# A nanobody against YceD, swap by swap

The surface that concerned us lay on YceD, the large ribosomal RNA subunit accumulation protein from Pseudomonadota. Our starting nanobody covered a short helix near the target's N-terminus, the aspartate just ahead of it, and a loop from much later in the chain. That patch placed negative charges right beside hydrophobic side chains.

The target sequence: MSGGLPTSIDPIWLADQETHLSGTIPLKRMTRLVAGCRSDAGEASVDLQFRSEPNGERRSVRGRIEASVETTCERCLESMTLPLVAEIDMVIVTPEQVSVMDEHEDLLVAEGPMVLSELAENELILAMPMIPMHPLDKCPASELLKEQGIEKEKGQDGAKAESPFAKLAELKRSDR

The starting nanobody: EVQLVESGGGLVQAGGSLRLSCVASGIILDDISMAWYRQPPGNERDWVATIYDDYPRYADSVKGRFTVSRDNAKNTLYLQMNSLEPEDTATYYCWDMDNDIWGQGTLVTVSS

Predicted starting complex, target first:
């Protein structure tokens, strides 16, 4: 086990063992996530609790995957450190179970082993805003707007994730 | 240097049995998560079975017919394949999941 985390995992096995995975993955291994970033330095933190219900075969994983990426503010074009938080609350199913699941459940579809860094990378990509920007009150461009008599005290937002399963909500947040 | 060498493949009639072996060198298999995968002709590798310590899991397509086991004294992973079907025709690979090392494969052909 390198870096405190296994390279490949079996979510069904981990749920049946009620395993807690905690550790880090270098961002250099997440090439899709960092492709548009100014740096691939740093690590993602992974904190996942796997569970299996005692009276049934419902398997789940809950936790968080977090990273900070160095990217470009699309408002001012300067560098920014963008915190990403993926809140995980998924039901673990086999491919055969997908069609019978509640359409409101987030699913982790697993049959055999899967690569942990790819799972984490996918979740962080979903947490990425479509248009990264500094908070309005901390963006160099906001001073230019004030000097021109155009003021907006809050750009709606301290750019925080709005819910634990905000993967699609990142798109809604960026629609402002 | 860690190496995995598969053997035991060959031609067998449908309904027959084969036992595949994966012998490890340069590493002790005792505590290592190991898997069997197969690649049917012209297709991607498919998961067959995994063994975590002494706890196995199987793909649905082979459950009840295949058994994965480990002999620590021989440093060998086994795949016992019973009730073989033509759809089981593939090159079979063992995989050291912890070290990400694959064997070279052994061909199994199941004739109808």
């Amino acid at each position: 086990m390198s870096g405190g985390l296994p390279t490949s995992i079996d979510p069904i096995w981990l749920a049946d063992q009620e395993t807690h995975l905690s550790g880090t993955i270098p961002l250099k291994r997440m090439t899709r996530l960092v492709a548009g970033c100014r740096s691939d330095a740093g690590e993602a933190s992974v904190d996942l609790q796997f569970r299996s219900e005692p009276n049934g075969e419902r398997r789940s994983v809950r936790g968080r995957i977090e990273a900070s990426v160095e990217t470009t503010c699309e408002r001012c074009l300067e560098s920014m450190t963008l915190p990403l938080v993926a809140e995980i609350d998924m039901v673990i199913v086999t491919p055969e179970q997908v069609s019978v699941m509640d359409e409101h459940e987030d699913l982790l579809v697993a049959e055999g082993p899967m690569v942990l860094s790819e799972l984490a990378e996918n979740e962080l990509i979903l947490a990425m805003p479509m248009i990264p920007m500094h908070p309005l009150d901390k963006c160099p461009a906001s001073e230019l707007l004030k000097e021109q008599g155009i003021e907006k005290e809050k750009g709606q937002d301290g750019a925080k994730a709005e819910s634990p399963f905000a993967k699609l909500a990142e798109l809604k947040r960026s629609d402002r | 240097e860690v190496q995995l060498v598969e053997s035991g493949g060959g031609l067998v009639q449908a309904g027959g049995s084969l036992r595949l072996s994966c012998v490890a060198s340069g590493i002790i298999l005792d505590d290592i998560s190991m898997a069997w995968y197969r690649q049917p002709p012209g297709n991607e590798r498919d998961w067959v079975a995994t063994i975590y310590d002494d706890y196995p899991r199987y793909a649905d397509s082979v459950k009840g017919r295949f058994t994965v086991s480990r002999d620590n004294a021989k440093n060998t992973l086994y795949l016992q394949m019973n009730s073989l079907e033509p759809e089981d025709t593939a090159t079979y690979y063992c995989w050291d999941m912890d070290n990400d090392i694959w064997g070279q494969g052994t061909l199994v052909t199941v004739s109808s």

Residues were numbered sequentially along each chain, without an antibody numbering scheme. Nothing here was measured in a laboratory: all structures and effects on binding were computed predictions.

At the outset, the nanobody's CDR2 loop met the target's Asp10, Ile12 and Trp13. Framework residue Trp47 lay across the target's Glu111, Gly112 and Pro113, and CDR3 also reached that proline. A script chose the swaps, and each candidate was built on and compared with the working design, the best one up to that point.

## CDR2 and the short helix

We began with Tyr55Met in CDR2, and the modelled interface deteriorated. The tyrosine had rested against the target's Trp13, whereas with methionine the nanobody could not be placed reliably. Perhaps a side chain with a broad, flat end suited the tryptophan ring better than a slender thioether did.

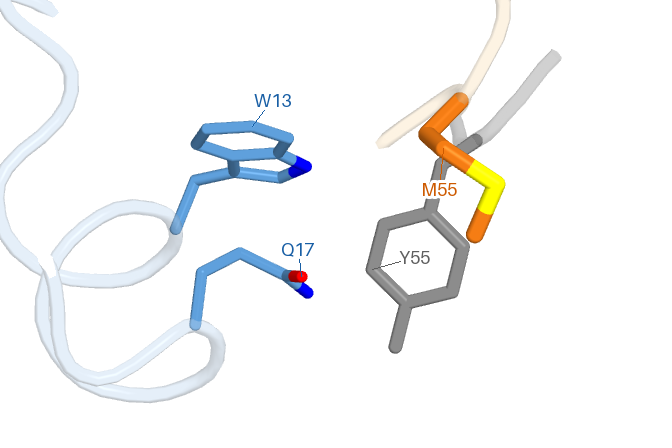
Tyr55Met near the target's Trp13 and Gln17, with the old side chain in gray, the new one in orange and target residues in blue. Dashes in these pictures mark polar contacts in a single prediction; the description keeps to bonds found in a majority of the models.

The next candidate paired Asp54Glu with Pro56Ala, also in CDR2, and was predicted to be damaging. Neither position held a lasting contact with the target before or after, so contacts offered no explanation. The loop's shape may have changed, but we could not separate the two swaps.

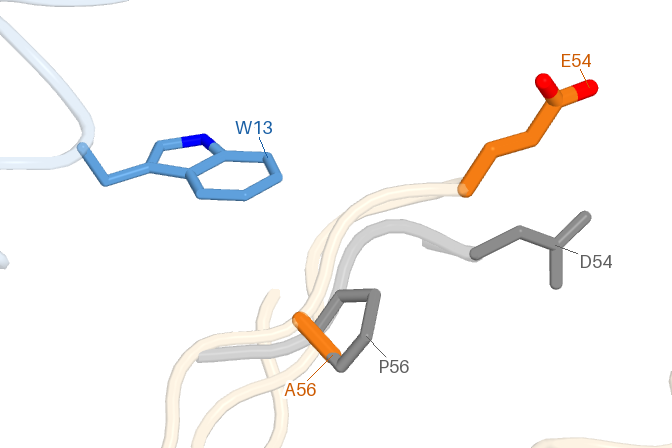
Asp54Glu and Pro56Ala, with the target's Trp13.

With Arg57Glu, further along CDR2, the modelled interface deteriorated sharply. Look at what the arginine had been doing: it lay against the target's Asp10 and Ile12, formed a salt bridge with Asp10, and hydrogen-bonded to the backbone of Glu111. It thus tied together two separate stretches of the target. Glutamate gave no dependable binding mode, plausibly because it lost those links and brought negative charge to an acidic spot.

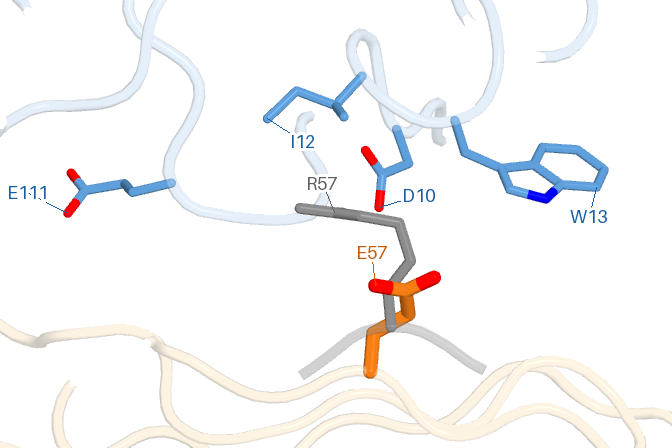
Arg57Glu among the target's Asp10, Ile12, Trp13 and Glu111.

Arg57His together with Ala59Thr was likewise predicted to be severely damaging. The nanobody's Ala59 had only grazed the target's Glu111, and the new complex was too uncertain to read. Histidine, shorter and mostly uncharged, probably could not stand in for arginine, though the threonine may have contributed.

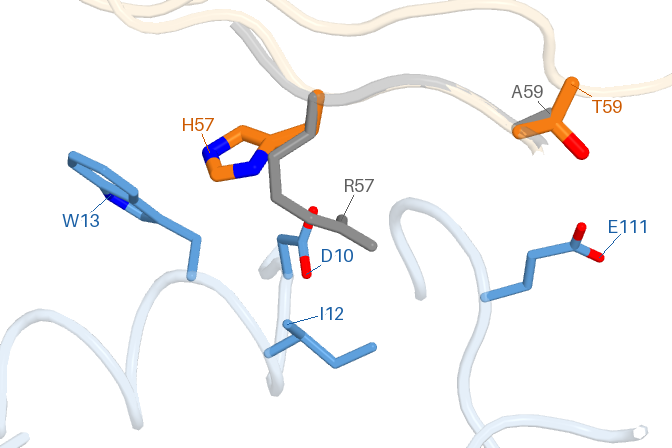
Arg57His and Ala59Thr, laid onto the earlier design's pose, with the target's Asp10, Ile12, Trp13 and Glu111.

## The CDR3 side of the interface

In CDR3 came Trp95Met with Asp98Asn, and the modelled interface improved. The nanobody shifted on the target. Trp95 had leaned on the target's Pro113, while the methionine merely brushed Ser8. Asp98 had been disengaged, but Asn98 nestled against the target's Met1 and used its backbone to hydrogen-bond with Thr7, including that residue's main chain.

The neighbours responded too. The nanobody's Met97 paired its backbone with those of the target's Thr7 and Ser8, and the backbone of Tyr55 gained a hydrogen bond to the target's Trp13, although Tyr52 let go of the target's Asp10. Less bulk or less negative charge may have let CDR3 settle along the N-terminal stretch. Neither swap could claim the credit alone, and both entered the working design.

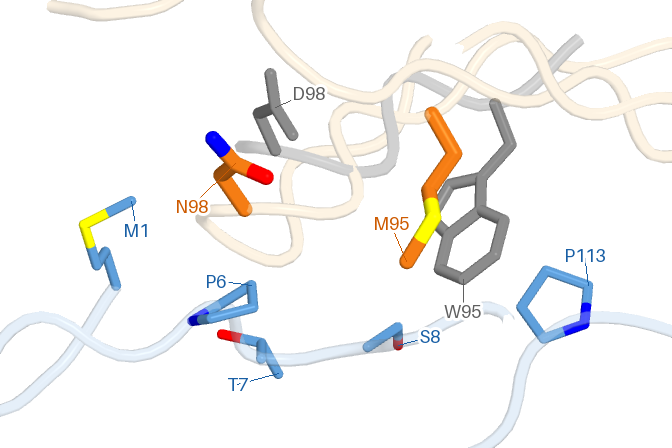
Trp95Met and Asp98Asn, with the target's Met1, Pro6, Thr7, Ser8 and Pro113.

We then had Arg57Ser in CDR2 with Asn99Ser in CDR3, a combination predicted to be highly damaging. No trustworthy placement emerged. Asn99 had only skimmed the target's Met1 and Thr7, so the likelier cause was the loss of arginine's links to Asp10 and Glu111, though this candidate did not isolate it.

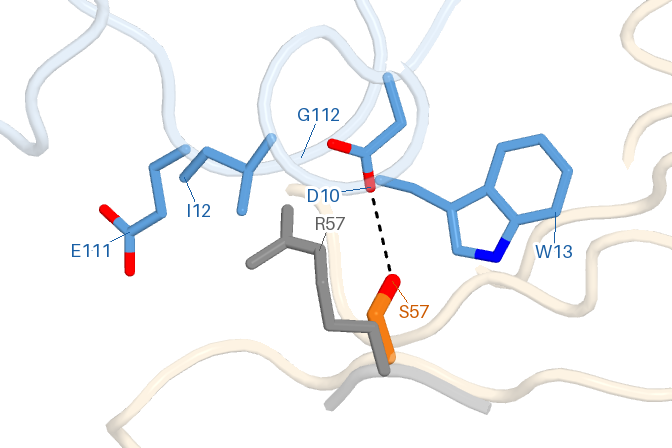
Arg57Ser beside the target's Asp10, Ile12, Trp13, Glu111 and Gly112.

## Around the target's Asp10, and out to CDR1

Arg57Tyr, on its own, made the modelled interface deteriorate greatly. Tyrosine offered bulk and a hydrogen-bond donor, yet the complex became uncertain. Apparently those could not replace a positive charge beside the target's Asp10.

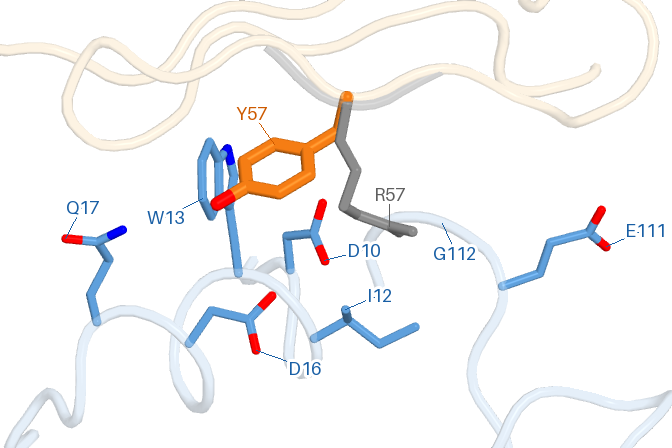
Arg57Tyr, laid onto the earlier design's pose, with target residues including Asp10, Ile12, Trp13 and Glu111.

Over in CDR1, Ile28Asp was predicted to be tolerated. Neither side chain engaged the target, which probably explained how so different a residue could make so little difference. The hydrogen bond from the nanobody's Tyr55 backbone to the target's Trp13 disappeared, but the candidate came out about level, and we kept Ile28.

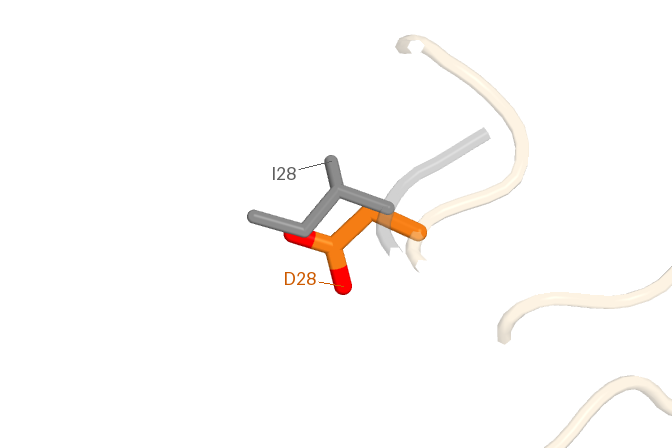
Ile28Asp, with no target residue close enough to be drawn.

For Arg57Leu the prediction was heavy damage. Leucine might in principle have preserved the hydrophobic contact with the target's Ile12, but its side chain could form neither the salt bridge nor the hydrogen bond. The nanobody found no convincing position.

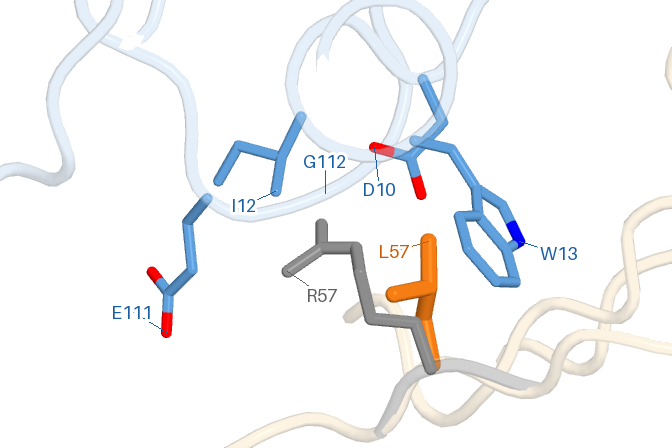
Arg57Leu, laid onto the earlier design's pose, with the target's Asp10, Ile12, Trp13, Glu111 and Gly112.

The modelled interface also deteriorated steeply with Arg57Phe, and the docking was again unreliable. A ring might have seemed a natural neighbour for the target's Ile12 and Trp13, but it presumably left the Asp10 carboxylate and the Glu111 backbone without their polar partner.

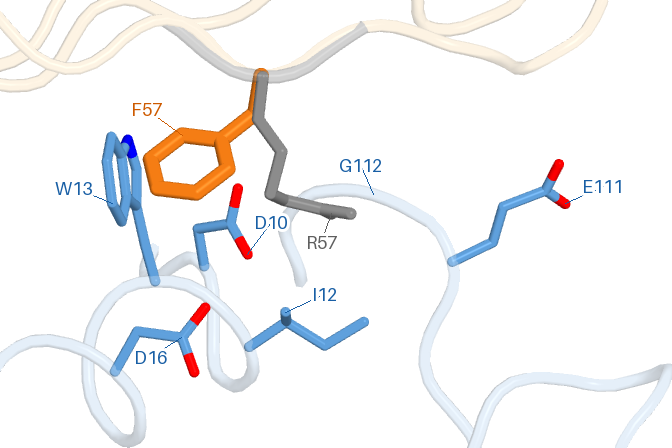
Arg57Phe, laid onto the earlier design's pose, with target residues including Asp10, Ile12, Trp13 and Glu111.

Thr50Glu, at the start of CDR2, was predicted to be very damaging. In the working design, the small threonine hydrogen-bonded to the target's Asp10; with glutamate, no credible arrangement remained. A longer, negative side chain would be expected both to crowd that aspartate and to repel it.

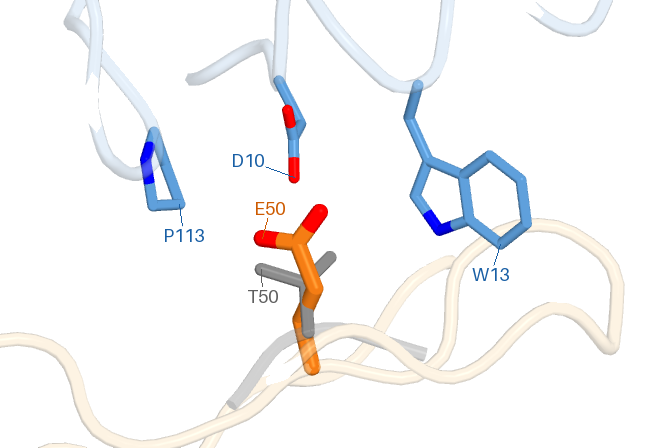
Thr50Glu, laid onto the earlier design's pose, with the target's Asp10, Trp13 and Pro113.

When the swap was Arg57Ala, the modelled interface deteriorated drastically and the binding mode became unclear. This was instructive, because alanine added neither bulk nor an opposing charge. Simply losing arginine's connections to the target's Asp10, Ile12 and Glu111 seemed to be enough.

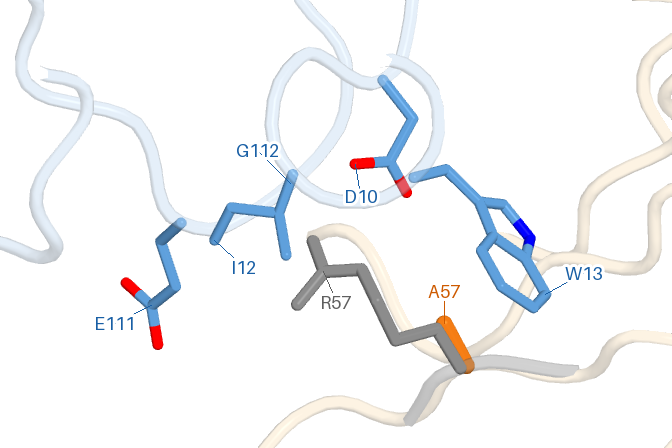
Arg57Ala, laid onto the earlier design's pose, with the target's Asp10, Ile12, Trp13, Glu111 and Gly112.

## The far end of CDR2

Ala59Lys was predicted to be advantageous. The alanine had no persistent contact in the working design, whereas lysine reached the target's Glu111 and formed a salt bridge. Elsewhere, the nanobody's Tyr37 came against the target's Pro113, and its Thr50 fitted more closely against Asp10. A like-charge approach between the nanobody's Asp60 and the target's Glu96 also vanished. A long, positive side chain appeared to suit this acidic edge, and Lys59 joined the working design.

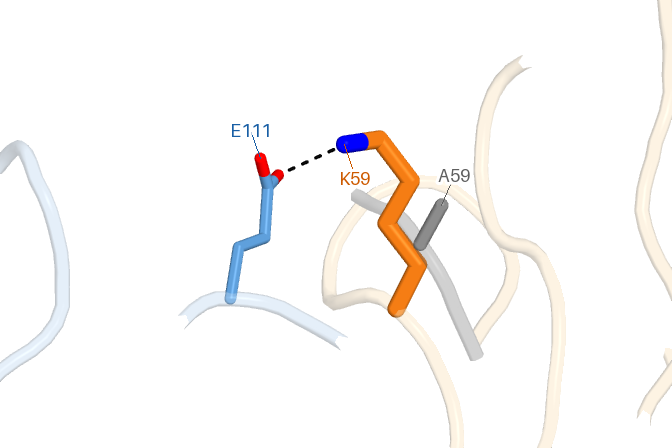
Ala59Lys with the target's Glu111.

With Pro56Ala, this time alone, the modelled interface deteriorated. Neither residue held on to the target, but the surroundings changed. The nanobody's Thr50 lost its hydrogen bond and close fit with the target's Asp10, and its Tyr55 lost the backbone hydrogen bond to Trp13, while Tyr52 regained contact with Asp10. Proline restricts the backbone, so it may have been holding CDR2 in a useful shape.

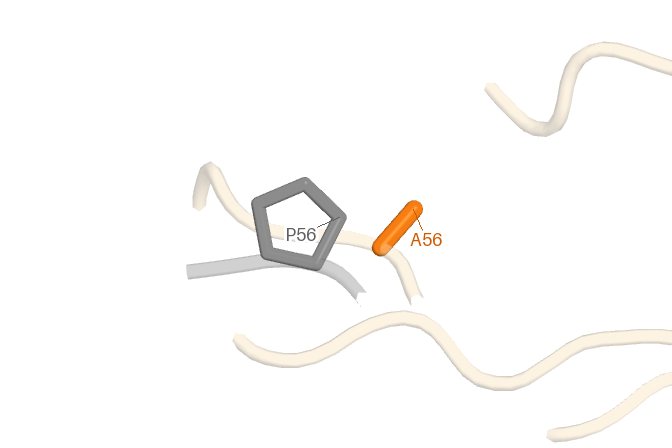
Pro56Ala, with no target residue near enough to appear.

Arg57Gly brought a large deterioration in the modelled interface. By now the arginine lay against the target's Trp13 as well as Ile12, while retaining its bonds to Asp10 and the Glu111 backbone. Glycine had no side chain to supply any of this, and even with Lys59 present the complex could not be modelled with confidence.

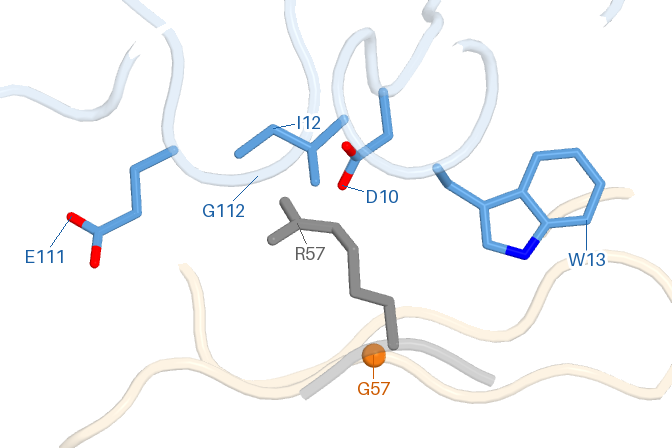
Arg57Gly among the target's Asp10, Ile12, Trp13, Glu111 and Gly112.

## The rim of the interface

Tyr55Arg in CDR2 and Asn98Thr in CDR3 were together predicted to be tolerated. Arginine kept tyrosine's contacts with the target's Trp13 and Gln17, including the backbone hydrogen bond to Trp13, and added a hydrogen bond to Gln17. Its flat guanidinium group may have imitated the ring in a way methionine could not. Threonine preserved the backbone bonding to the target's Thr7 but gave up asparagine's contacts with Met1 and Pro6. A gain may have offset a loss, and the working design stayed unchanged.

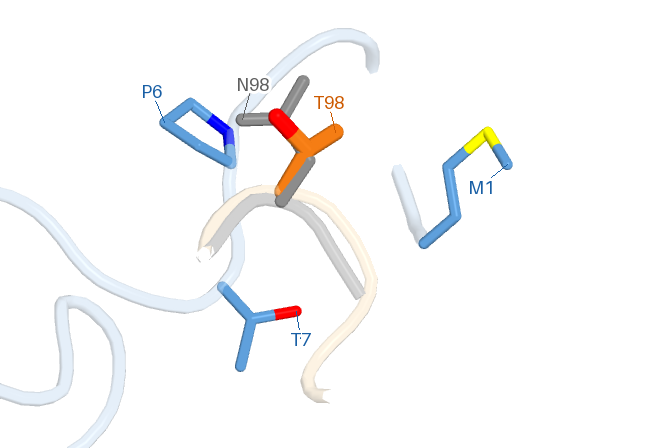
Asn98Thr with the target's Met1, Pro6 and Thr7.

Met97Leu with Asn99Asp, both in CDR3, was predicted to be damaging. Leucine still met the target's Ser8 and Pro113, but lost methionine's contact with Ile9 and its backbone pairing with Thr7. Aspartate kept the hydrogen bond that asparagine had made to the target's Met1 backbone. Further away, the nanobody's Tyr37 left Pro113, Tyr52 replaced Thr50 as a partner of Asp10, and Asp60 again approached the target's Glu96. Branched leucine may have fitted less well, or the added negative charge may have hurt; this pair could not tell us which.

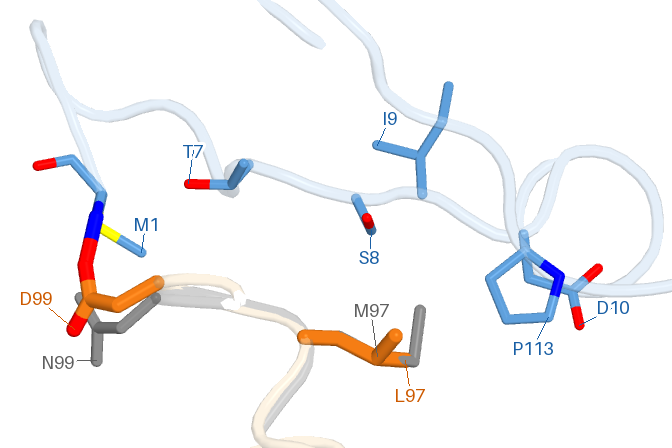
Met97Leu and Asn99Asp, with the target's Met1, Thr7, Ser8, Ile9, Asp10 and Pro113.

With Ser33Pro in CDR1, the modelled interface improved. Neither serine nor proline made a sustained contact with the target. Instead, the nanobody's Tyr52 settled against the target's Asp10 and Leu14 and hydrogen-bonded to the Asp10 backbone, while Tyr55 lost touch with Gln17. The effect looked indirect, perhaps a stiffer CDR1 helping to position CDR2, and the swap was carried forward.

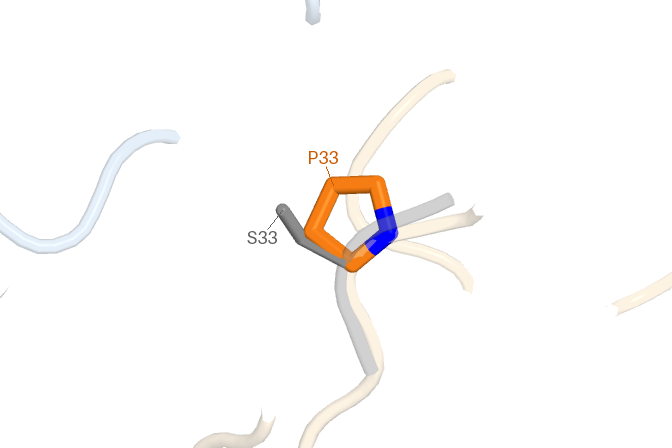
Ser33Pro, with no target residue within drawing range.

## The whole interface

That candidate was the best overall, carrying Ser33Pro, Ala59Lys, Trp95Met and Asp98Asn. Its modelled interface was greatly improved over the start and was predicted with confidence.

The final nanobody: EVQLVESGGGLVQAGGSLRLSCVASGIILDDIPMAWYRQPPGNERDWVATIYDDYPRYKDSVKGRFTVSRDNAKNTLYLQMNSLEPEDTATYYCMDMNNDIWGQGTLVTVSS

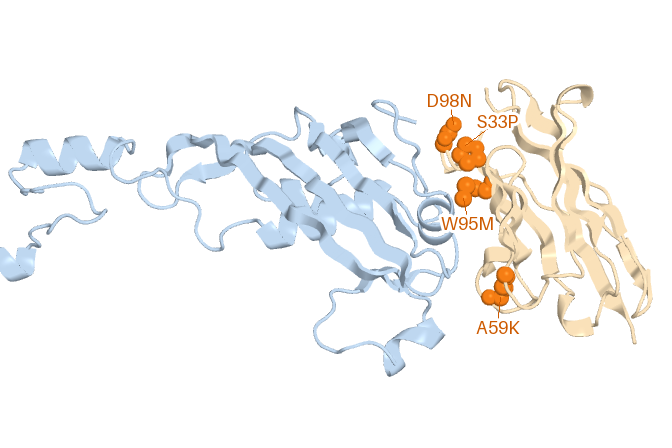
The whole final complex, with the target in pale blue, the nanobody in pale orange and the side chains that differ from the start as orange spheres.

So what did this target want from a binder? Above all, the predictions favored arginine at nanobody position 57, bridging the target's Asp10 and the Glu111 backbone while lying against Ile12 and Trp13. Every candidate without it fared far worse. They also favored lysine at 59 for the target's Glu111, and a small hydrogen-bonding threonine at 50 for Asp10.

The target's hydrophobic side chains were covered largely by the nanobody's aromatics: Tyr52 and Tyr55 on the helix, and Tyr37 and Trp47 at Pro113. Of these, only position 55 was varied, and arginine was tolerated there alongside another swap. In CDR3, the predictions favored a backbone running along the target's N-terminal stretch, with flexible Met97 against Ile9 and Pro113, neutral Asn98 beside Met1, and Met95 behind them, though those preferences came from paired swaps. Prolines at 33 and 56 seemed to help without contacting the target.

The things to avoid, in these predictions, were acidic side chains facing the target's Asp10, methionine at 55, loss of the proline at 56 and, most of all, giving up the arginine at 57.